Designing an antibody against a Hyphomicrobiales nucleotidyltransferase domain protein

A leucine on one of the target's helices sits amid several heavy-chain side chains of the starting antibody, with acidic residues and small hydrophobic patches nearby. The target is a nucleotidyltransferase domain-containing protein from Hyphomicrobiales, possibly just one domain of it. Every structure and binding effect here is computed rather than measured.

Target sequence: MARIPDSAGAALDLIKAVPAVRSIVLFGSRAVGDEDERSDIDLAISAPDLDAPGVARLRDAVSTTRTLFKISVTRIEDMPTALRSQVMAQGRTIYERS

Starting antibody variable domains: VH: QVQLVQSGAEVKKPGASVKVSCKASGYTFTNYFDSWVRQAPGQGIEWMGWIHARLGQSNYAQKVQGRVTMTTDRSTSTAYMDLRSLRSDDTAVYYCARISLGVQDSSGNPYTKFVWGQGTTVTVSS VL: DVVMTQSPLSLPVTLGQPASISCRSSQSLLDYFGNNRLNWFQQRPGQSPRRLIYKASNRDSGVPDRFSGSGSGTDFTLKISRVEAEDVGFYYCMQWTPLSTTFGGGTKVEIK

A model of the two together, with the target as the first chain:
Amino acid sequence: MARIPDSAGAALDLIKAVPAVRSIVLFGSRAVGDEDERSDIDLAISAPDLDAPGVARLRDAVSTTRTLFKISVTRIEDMPTALRSQVMAQGRTIYERS
Amino acid sequence: QVQLVQSGAEVKKPGASVKVSCKASGYTFTNYFDSWVRQAPGQGIEWMGWIHARLGQSNYAQKVQGRVTMTTDRSTSTAYMDLRSLRSDDTAVYYCARISLGVQDSSGNPYTKFVWGQGTTVTVSS
Amino acid sequence: DVVMTQSPLSLPVTLGQPASISCRSSQSLLDYFGNNRLNWFQQRPGQSPRRLIYKASNRDSGVPDRFSGSGSGTDFTLKISRVEAEDVGFYYCMQWTPLSTTFGGGTKVEIK
């Protein structure tokens, strides 16, 4: 039951490579099962200690692993309260740093 | 095809530093880790760390944390590993390895490609 | 950190006979996609490592089919169906995550 295509595995590896990233939550259509095969992959990350240049480098690196999908990466700490609440209610945690 | 060519053998005294280079030739993907391992005489392979220039991130094994710096020069496609405060137990063959993401195997499945340098012998003796 | 334990450490084998090498990890190597992130490497005397197996059971390009990998989760096996003289050397299991890379202690395969 993979809601993320295998081709996005490289992007997940890149996100996990950033030590400040504590968790990855899938949200959007793929989290609730409303996706089609071409739907965006929306990833929320918990990374309170990752500064804006670090986020930009991470997004740039993820963009180079793109197959046929747009992969968005958003820091949970940057989200407006309403969006953050929706992500936490409907998202699926796919990685937590131990 | 990517090939990794490392700098030549080094002989050092305890307390000195060594900087090993690893130059990539041929085309490679832009998304890769430059990883370093070492192998002491008669011993297994020990991971030392990696650097990912595009991410601006590096990660070092605890055993060498504080003594190692890994850098890259993207204009020359060269990775560097600088090990300081050398001890006799740092005597080893040092290998660079490039771990490339975003590639596919012959069946089209996601695949992580490993390419190794030829190794650089570093001898630390008094 | 993930600890990788190989056995045996030394494996003398008669030419043409099978060889089997075990690798156990301290943590499951299954990823989100259900792939086992386990590699097997061969290091012939005086050479750099060469990958034989990725994702626990897939042979890398150019690897003879006498090499096979199996296992899942924490327990993995590399088999050589008929050992040839060129198979002498060290064999390592290895896990790679962005957090760390861990090698098993290695298994020396030699002809007796």

Numbering runs sequentially along each chain. Antibody residues are marked heavy-chain or light-chain, and all others, including that leucine, Leu14, are the target's. Each variant is built on the incumbent, the best design so far.

Where does heavy-chain Leu101Ala plus Pro110Ile stand against the starting design? Result: far behind in predicted binding. In CDR-H3, heavy-chain Leu101 rests on Leu14 and heavy-chain Pro110 on Asp6. The variant has no reliable pose, so its contacts are unknown and neither mutation can be singled out.

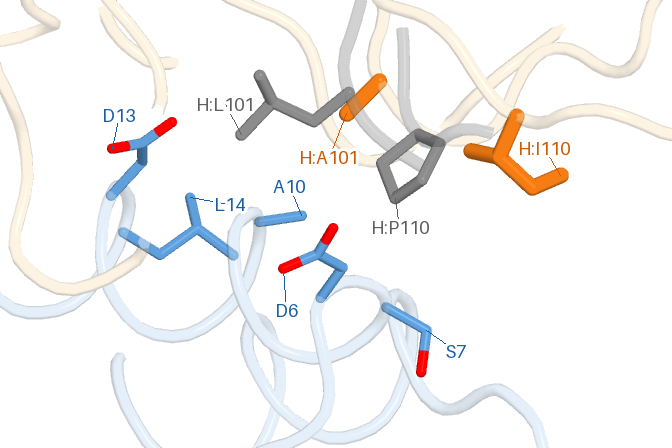
Heavy-chain Leu101Ala and Pro110Ile overlaid on the earlier pose near Leu14 and Asp6, with old side chains gray, new ones orange and target residues blue. These views use one predicted model apiece and draw its polar contacts as dashes; a bond that most other predictions lack is treated as absent in the text.

Would light-chain Tyr32Phe with Phe33Ile change binding? Result: essentially no predicted difference. In CDR-L1, the new phenylalanine keeps the tyrosine's contacts with Ile4 and Ile94. Isoleucine holds Ile4, Asp6 and Leu12 but gives up Pro5 and Gly9. New polar bonds from light-chain Asn35 and Lys55 to Asp6 may compensate.

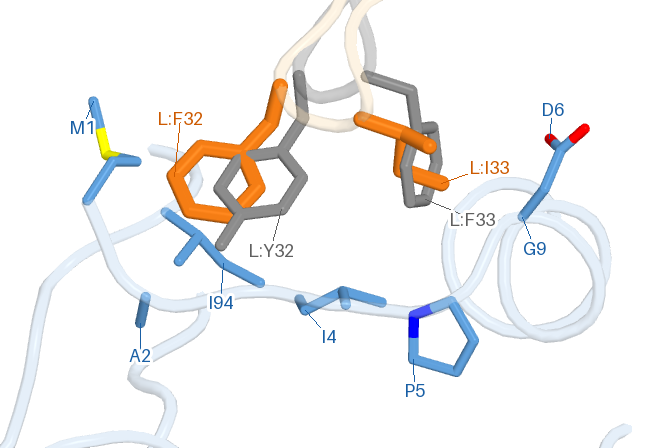
Light-chain Tyr32Phe and Phe33Ile near Ile4, Pro5 and Ile94.

Is heavy-chain Asn31Asp plus Leu101Glu predicted to bind more strongly? Result: no, it appears far weaker. Both original residues touch Leu14, and the CDR-H1 asparagine hydrogen-bonds to Thr64 and the Ala61 backbone. Aspartate cannot normally donate such bonds, a possible cause, but no trustworthy pose emerges to check.

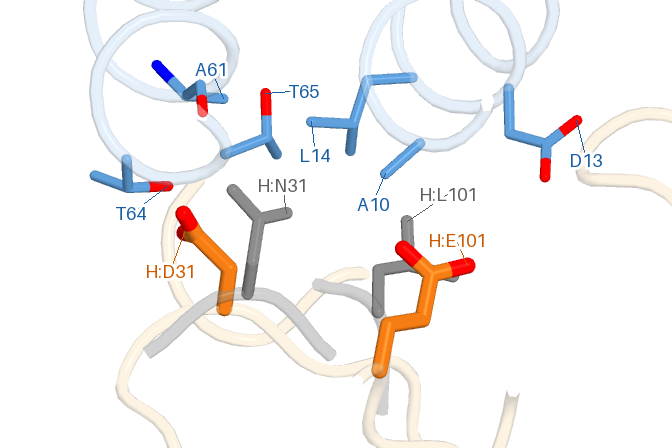
Heavy-chain Asn31Asp and Leu101Glu overlaid on the earlier pose near Leu14, Ala61 and Thr64.

Would switching to heavy-chain Gly56Gln with light-chain Tyr32Arg improve our hit? Result: yes, a predicted improvement, and both mutations enter the incumbent. Glutamine lies against Arg57, which the CDR-H2 glycine only grazed. The new arginine keeps Ile94 but loses Ile4. Added packing from glutamine is a plausible explanation, though untested alone.

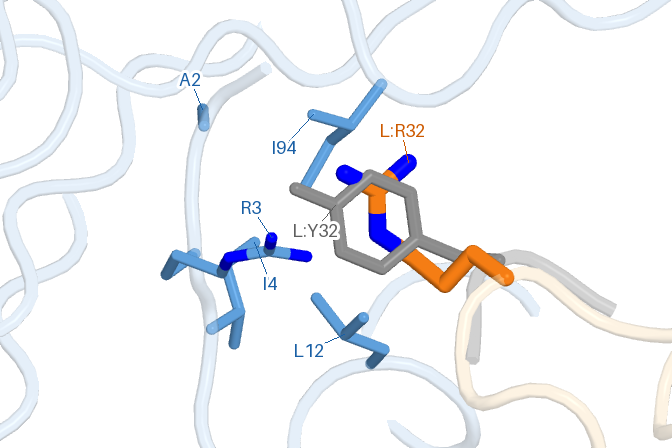
Light-chain Tyr32Arg near Ile4 and Ile94.

Where do heavy-chain Gln57Val and Pro110Tyr, with light-chain Arg32Tyr, leave us? Result: ahead in predicted binding, so all three are carried forward. Valine keeps Pro19 while releasing Val18. Where proline touched Asp6 and Ser7, heavy-chain Tyr110 lies along Asp6, Gly9, Ala10 and Asp13, hydrogen-bonding to Asp13 and, through its backbone, to Asp6. Restored light-chain Tyr32 covers Ala2, Ile4 and Ile94 and bonds to the Arg3 backbone. Both tyrosines offer a broad ring and a hydroxyl, but the credit cannot be divided.

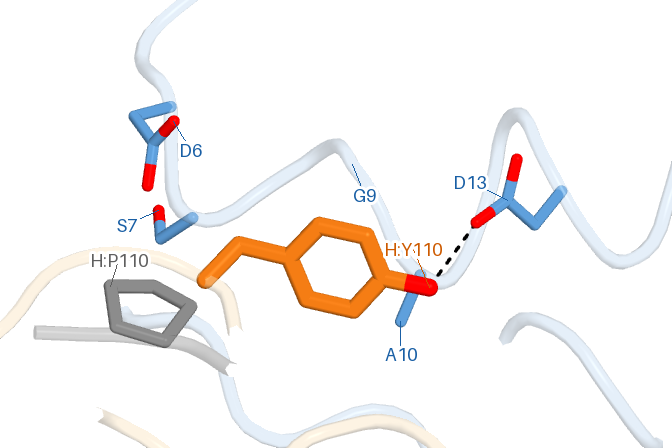
Heavy-chain Pro110Tyr beside Asp6, Gly9, Ala10 and Asp13.

Would heavy-chain Asn31Arg with Arg54Lys bind any differently? Result: yes, much more weakly in the prediction, with no dependable pose. The asparagine meets Leu14 and Thr64, while the original CDR-H2 arginine forms a salt bridge with Asp60. Lysine preserves that charge, so crowding by the long new arginine is the likelier suspect.

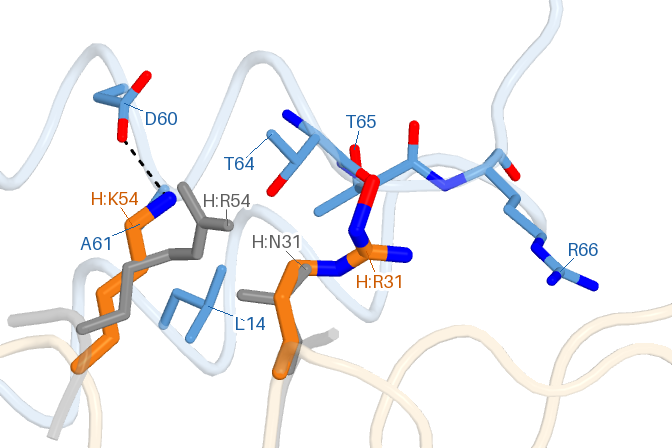
Heavy-chain Asn31Arg and Arg54Lys near Leu14, Asp60 and Thr64.

Is heavy-chain Arg54Leu plus light-chain Ala56Gly expected to bind more strongly? Result: no, it appears comparable. Leucine keeps the Ala61 contact but forfeits the Asp60 salt bridge, which therefore seems dispensable. The light-chain position, in CDR-L2, makes no lasting contact either way.

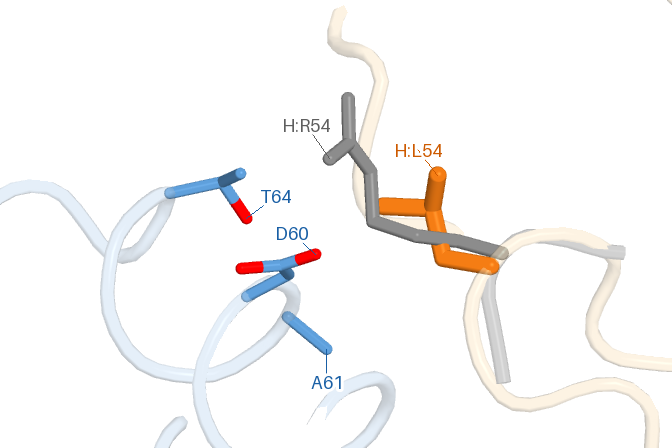
Heavy-chain Arg54Leu beside Asp60 and Ala61.

Would adopting heavy-chain Asn31Ile, Gly102Val and Tyr110His improve the design? Result: no, a large predicted setback. Isoleucine touches Leu14 and Thr64 but cannot keep the hydrogen bond. Valine loses glycine's faint contact with Ala10 and Arg66. Histidine bonds to Asp6 and touches Gly9 but misses Ala10 and Asp13. These losses may add up, or the branched side chains may strain their loops.

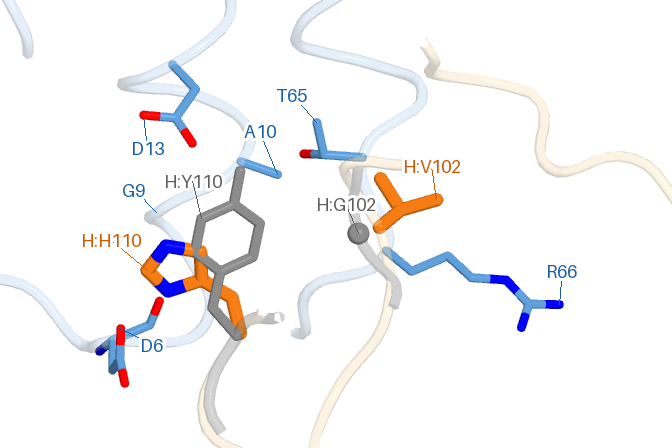
Heavy-chain Tyr110His and Gly102Val near Asp6, Asp13 and Arg66.

Where does heavy-chain Asn31Thr plus Gly102Ser stand? Result: level with the incumbent in predicted binding. Threonine stays on Leu14 without the Thr64 hydrogen bond, and serine makes no stable contact. Heavy-chain Thr30, Phe33 and Arg54 pick up packing. Small polar residues seem tolerated here, and that bond looks optional.

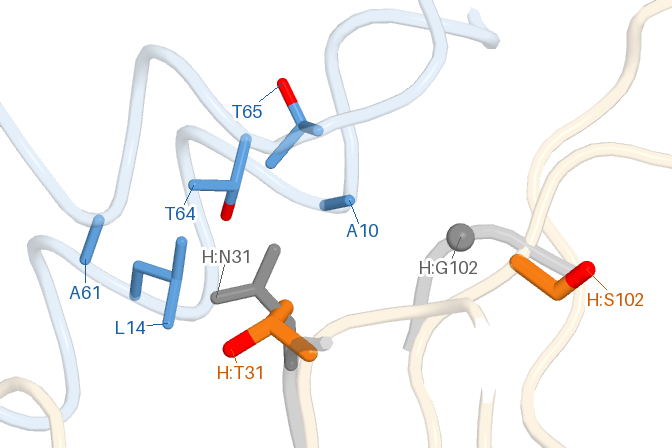
Heavy-chain Asn31Thr and Gly102Ser near Ala10, Leu14 and Thr64.

Would heavy-chain Gln56Arg with Tyr110Pro alter binding? Result: no, hardly at all in the prediction. Arginine still leans on Arg57 despite their like charges, and proline retains only Asp6 from the tyrosine's broad footprint. The contacts do not explain why this costs so little.

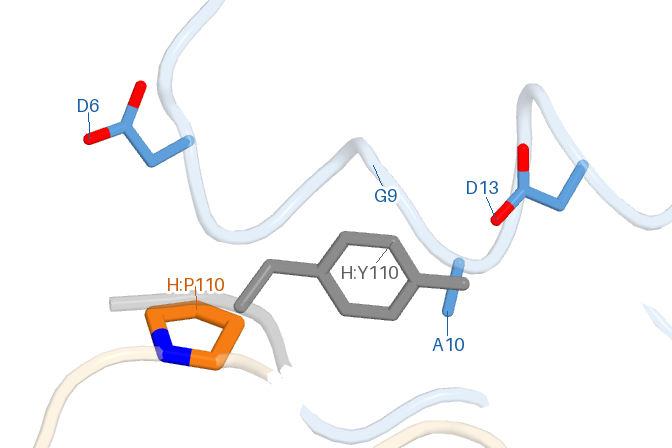
Heavy-chain Tyr110Pro near Asp6 and Asp13.

Are heavy-chain Phe33Tyr, His52Gly and Leu55Ile predicted to strengthen binding? Result: no, it appears far weaker, and the pose is unresolved. In the incumbent, the phenylalanine covers Ala17, the histidine covers Leu14, and the leucine nestles among Val18, Leu58 and Ala61, its backbone bonded to Arg57. Removing a ring, adding a hydroxyl or moving a branch could each spoil this largely hydrophobic fit.

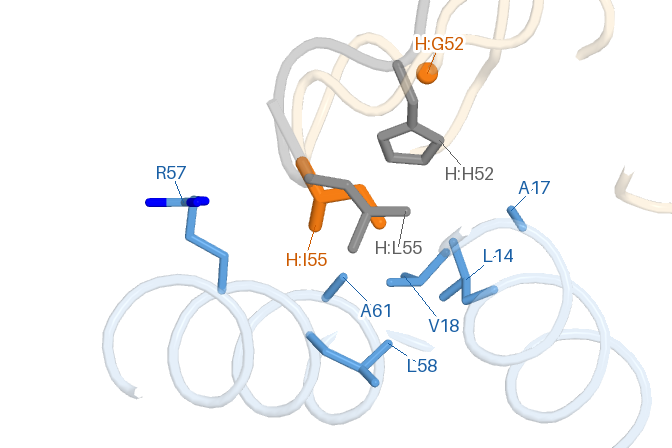
Heavy-chain Leu55Ile and His52Gly overlaid on the earlier pose near Leu14, Val18 and Leu58.

Would moving to heavy-chain Leu55Val and Leu101Gly with light-chain Pro98Asn improve our hit? Result: no, a large predicted setback, without a credible pose. Both leucines shrink, and the CDR-L3 proline that rests on Asp13, Lys16 and Ala17 turns polar. Lost packing is plausible at any of these sites.

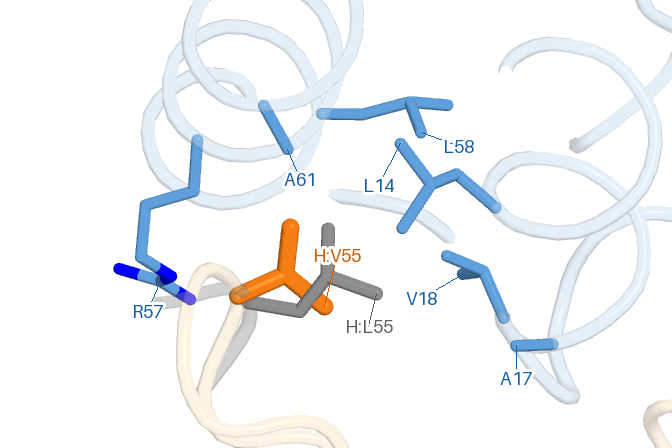
Heavy-chain Leu55Val overlaid on the earlier pose near Val18, Leu58 and Ala61.

Where does heavy-chain Leu101Glu plus Asn109Ile fall? Result: level in predicted binding. Glutamate leaves Leu14 for Arg66, heavy-chain Phe33 gains contact with Leu14, and heavy-chain Tyr110 loses Asp13. Isoleucine drops asparagine's slight touch on Asp6. This tolerance of glutamate points toward heavy-chain Asn31Asp in the earlier acidic pair, although the background differs.

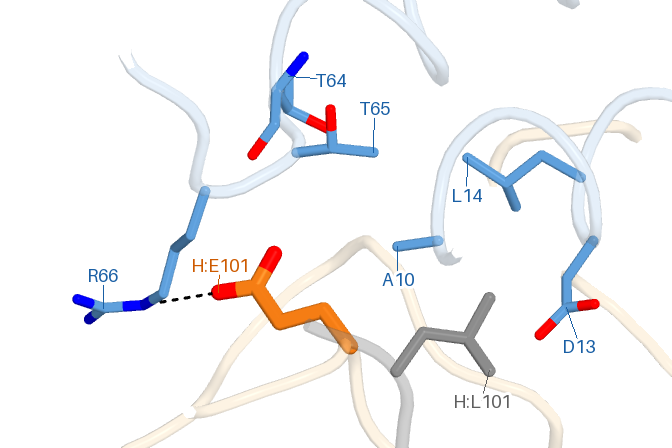
Heavy-chain Leu101Glu near Leu14 and Arg66.

Would heavy-chain Arg54Leu, Gln56Glu and Thr112Leu change binding? Result: essentially no, by prediction. The Asp60 salt bridge disappears, glutamate forms one with Arg57, and the CDR-H3 leucine just brushes Asp13, where threonine made no regular contact. Since losing the Asp60 bridge seemed harmless before, the new one probably adds little.

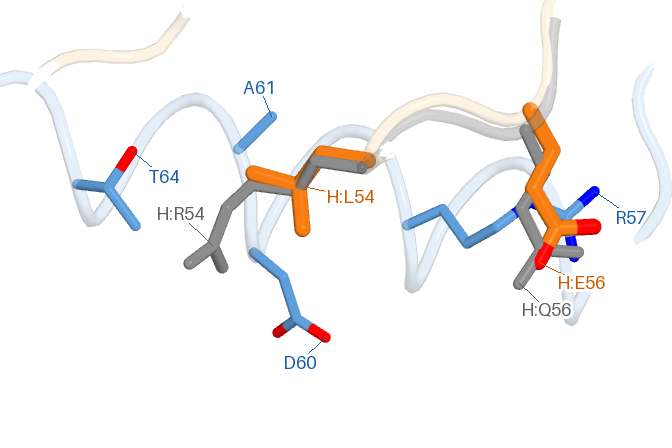
Heavy-chain Arg54Leu and Gln56Glu near Asp60 and Arg57.

Is heavy-chain Tyr110Thr with light-chain Tyr32Phe predicted to bind more strongly? Result: no, it looks comparable. Threonine keeps only a hydrogen bond to Asp6. Phenylalanine holds Ile4 and Ile94 but loses Ala2 and the Arg3 bond, suggesting the hydroxyl is expendable. Heavy-chain Leu101 gains Ala10, perhaps compensating.

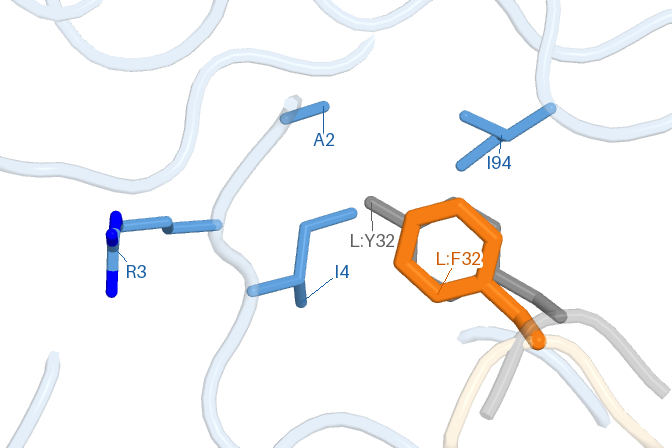
Light-chain Tyr32Phe near Arg3, Ile4 and Ile94.

Would taking heavy-chain Arg54Ala plus Tyr110Thr improve the design? Result: no, a lateral change in the prediction. Alanine gives up Asp60 and Ala61 and only skims Arg57, while threonine scarcely reaches Asp6 and Ser7. Heavy-chain Leu101 again picks up Ala10, but the contacts do not fully explain this tolerance.

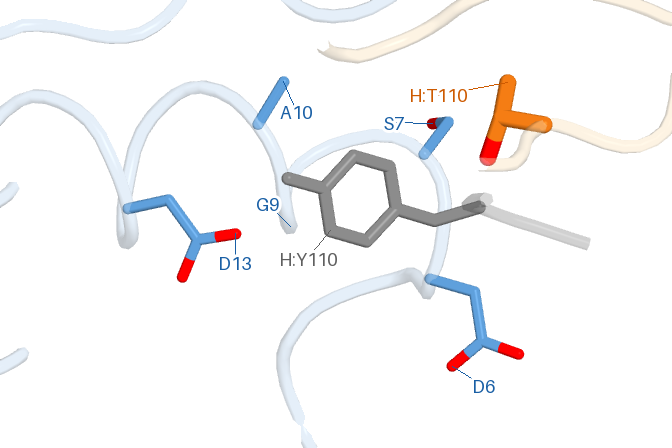
Heavy-chain Tyr110Thr near Asp6 and Ser7.

The best design overall is the fifth variant, which has a confidently modelled interface and is predicted to bind better than the start. It carries heavy-chain Gly56Gln, Gln57Val and Pro110Tyr, with the light chain back at its original sequence.

Final design: VH: QVQLVQSGAEVKKPGASVKVSCKASGYTFTNYFDSWVRQAPGQGIEWMGWIHARLQVSNYAQKVQGRVTMTTDRSTSTAYMDLRSLRSDDTAVYYCARISLGVQDSSGNYYTKFVWGQGTTVTVSS VL: DVVMTQSPLSLPVTLGQPASISCRSSQSLLDYFGNNRLNWFQQRPGQSPRRLIYKASNRDSGVPDRFSGSGSGTDFTLKISRVEAEDVGFYYCMQWTPLSTTFGGGTKVEIK

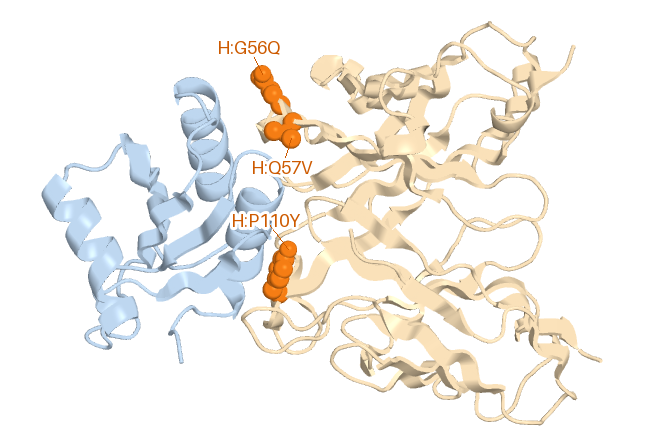
The final complex, with the target pale blue, the antibody pale orange and side chains that differ from the start as orange spheres.

The predictions favor preserving the fit around Leu14, Ala17, Val18, Leu58 and Ala61. That means a small, neutral polar residue at heavy-chain 31, rings at heavy-chain 33 and 52, leucine at heavy-chain 55 and proline at light-chain 98, though the evidence comes from combined mutations. They also favor a side chain that reaches Arg57 from heavy-chain 56, whatever its charge, valine against Pro19 at heavy-chain 57, and aromatic or hydrophobic residues at light-chain 32 and 33 over Ile4, Leu12 and Ile94.

Heavy-chain Tyr110 covers the helix from Asp6 to Asp13 well but appears replaceable, as does the salt bridge from heavy-chain 54. The changes to avoid are those seen only in the large predicted losses, chiefly charged or bulky residues at heavy-chain 31, valine or isoleucine at heavy-chain 55, glycine at heavy-chain 52, and alanine or glycine at heavy-chain 101.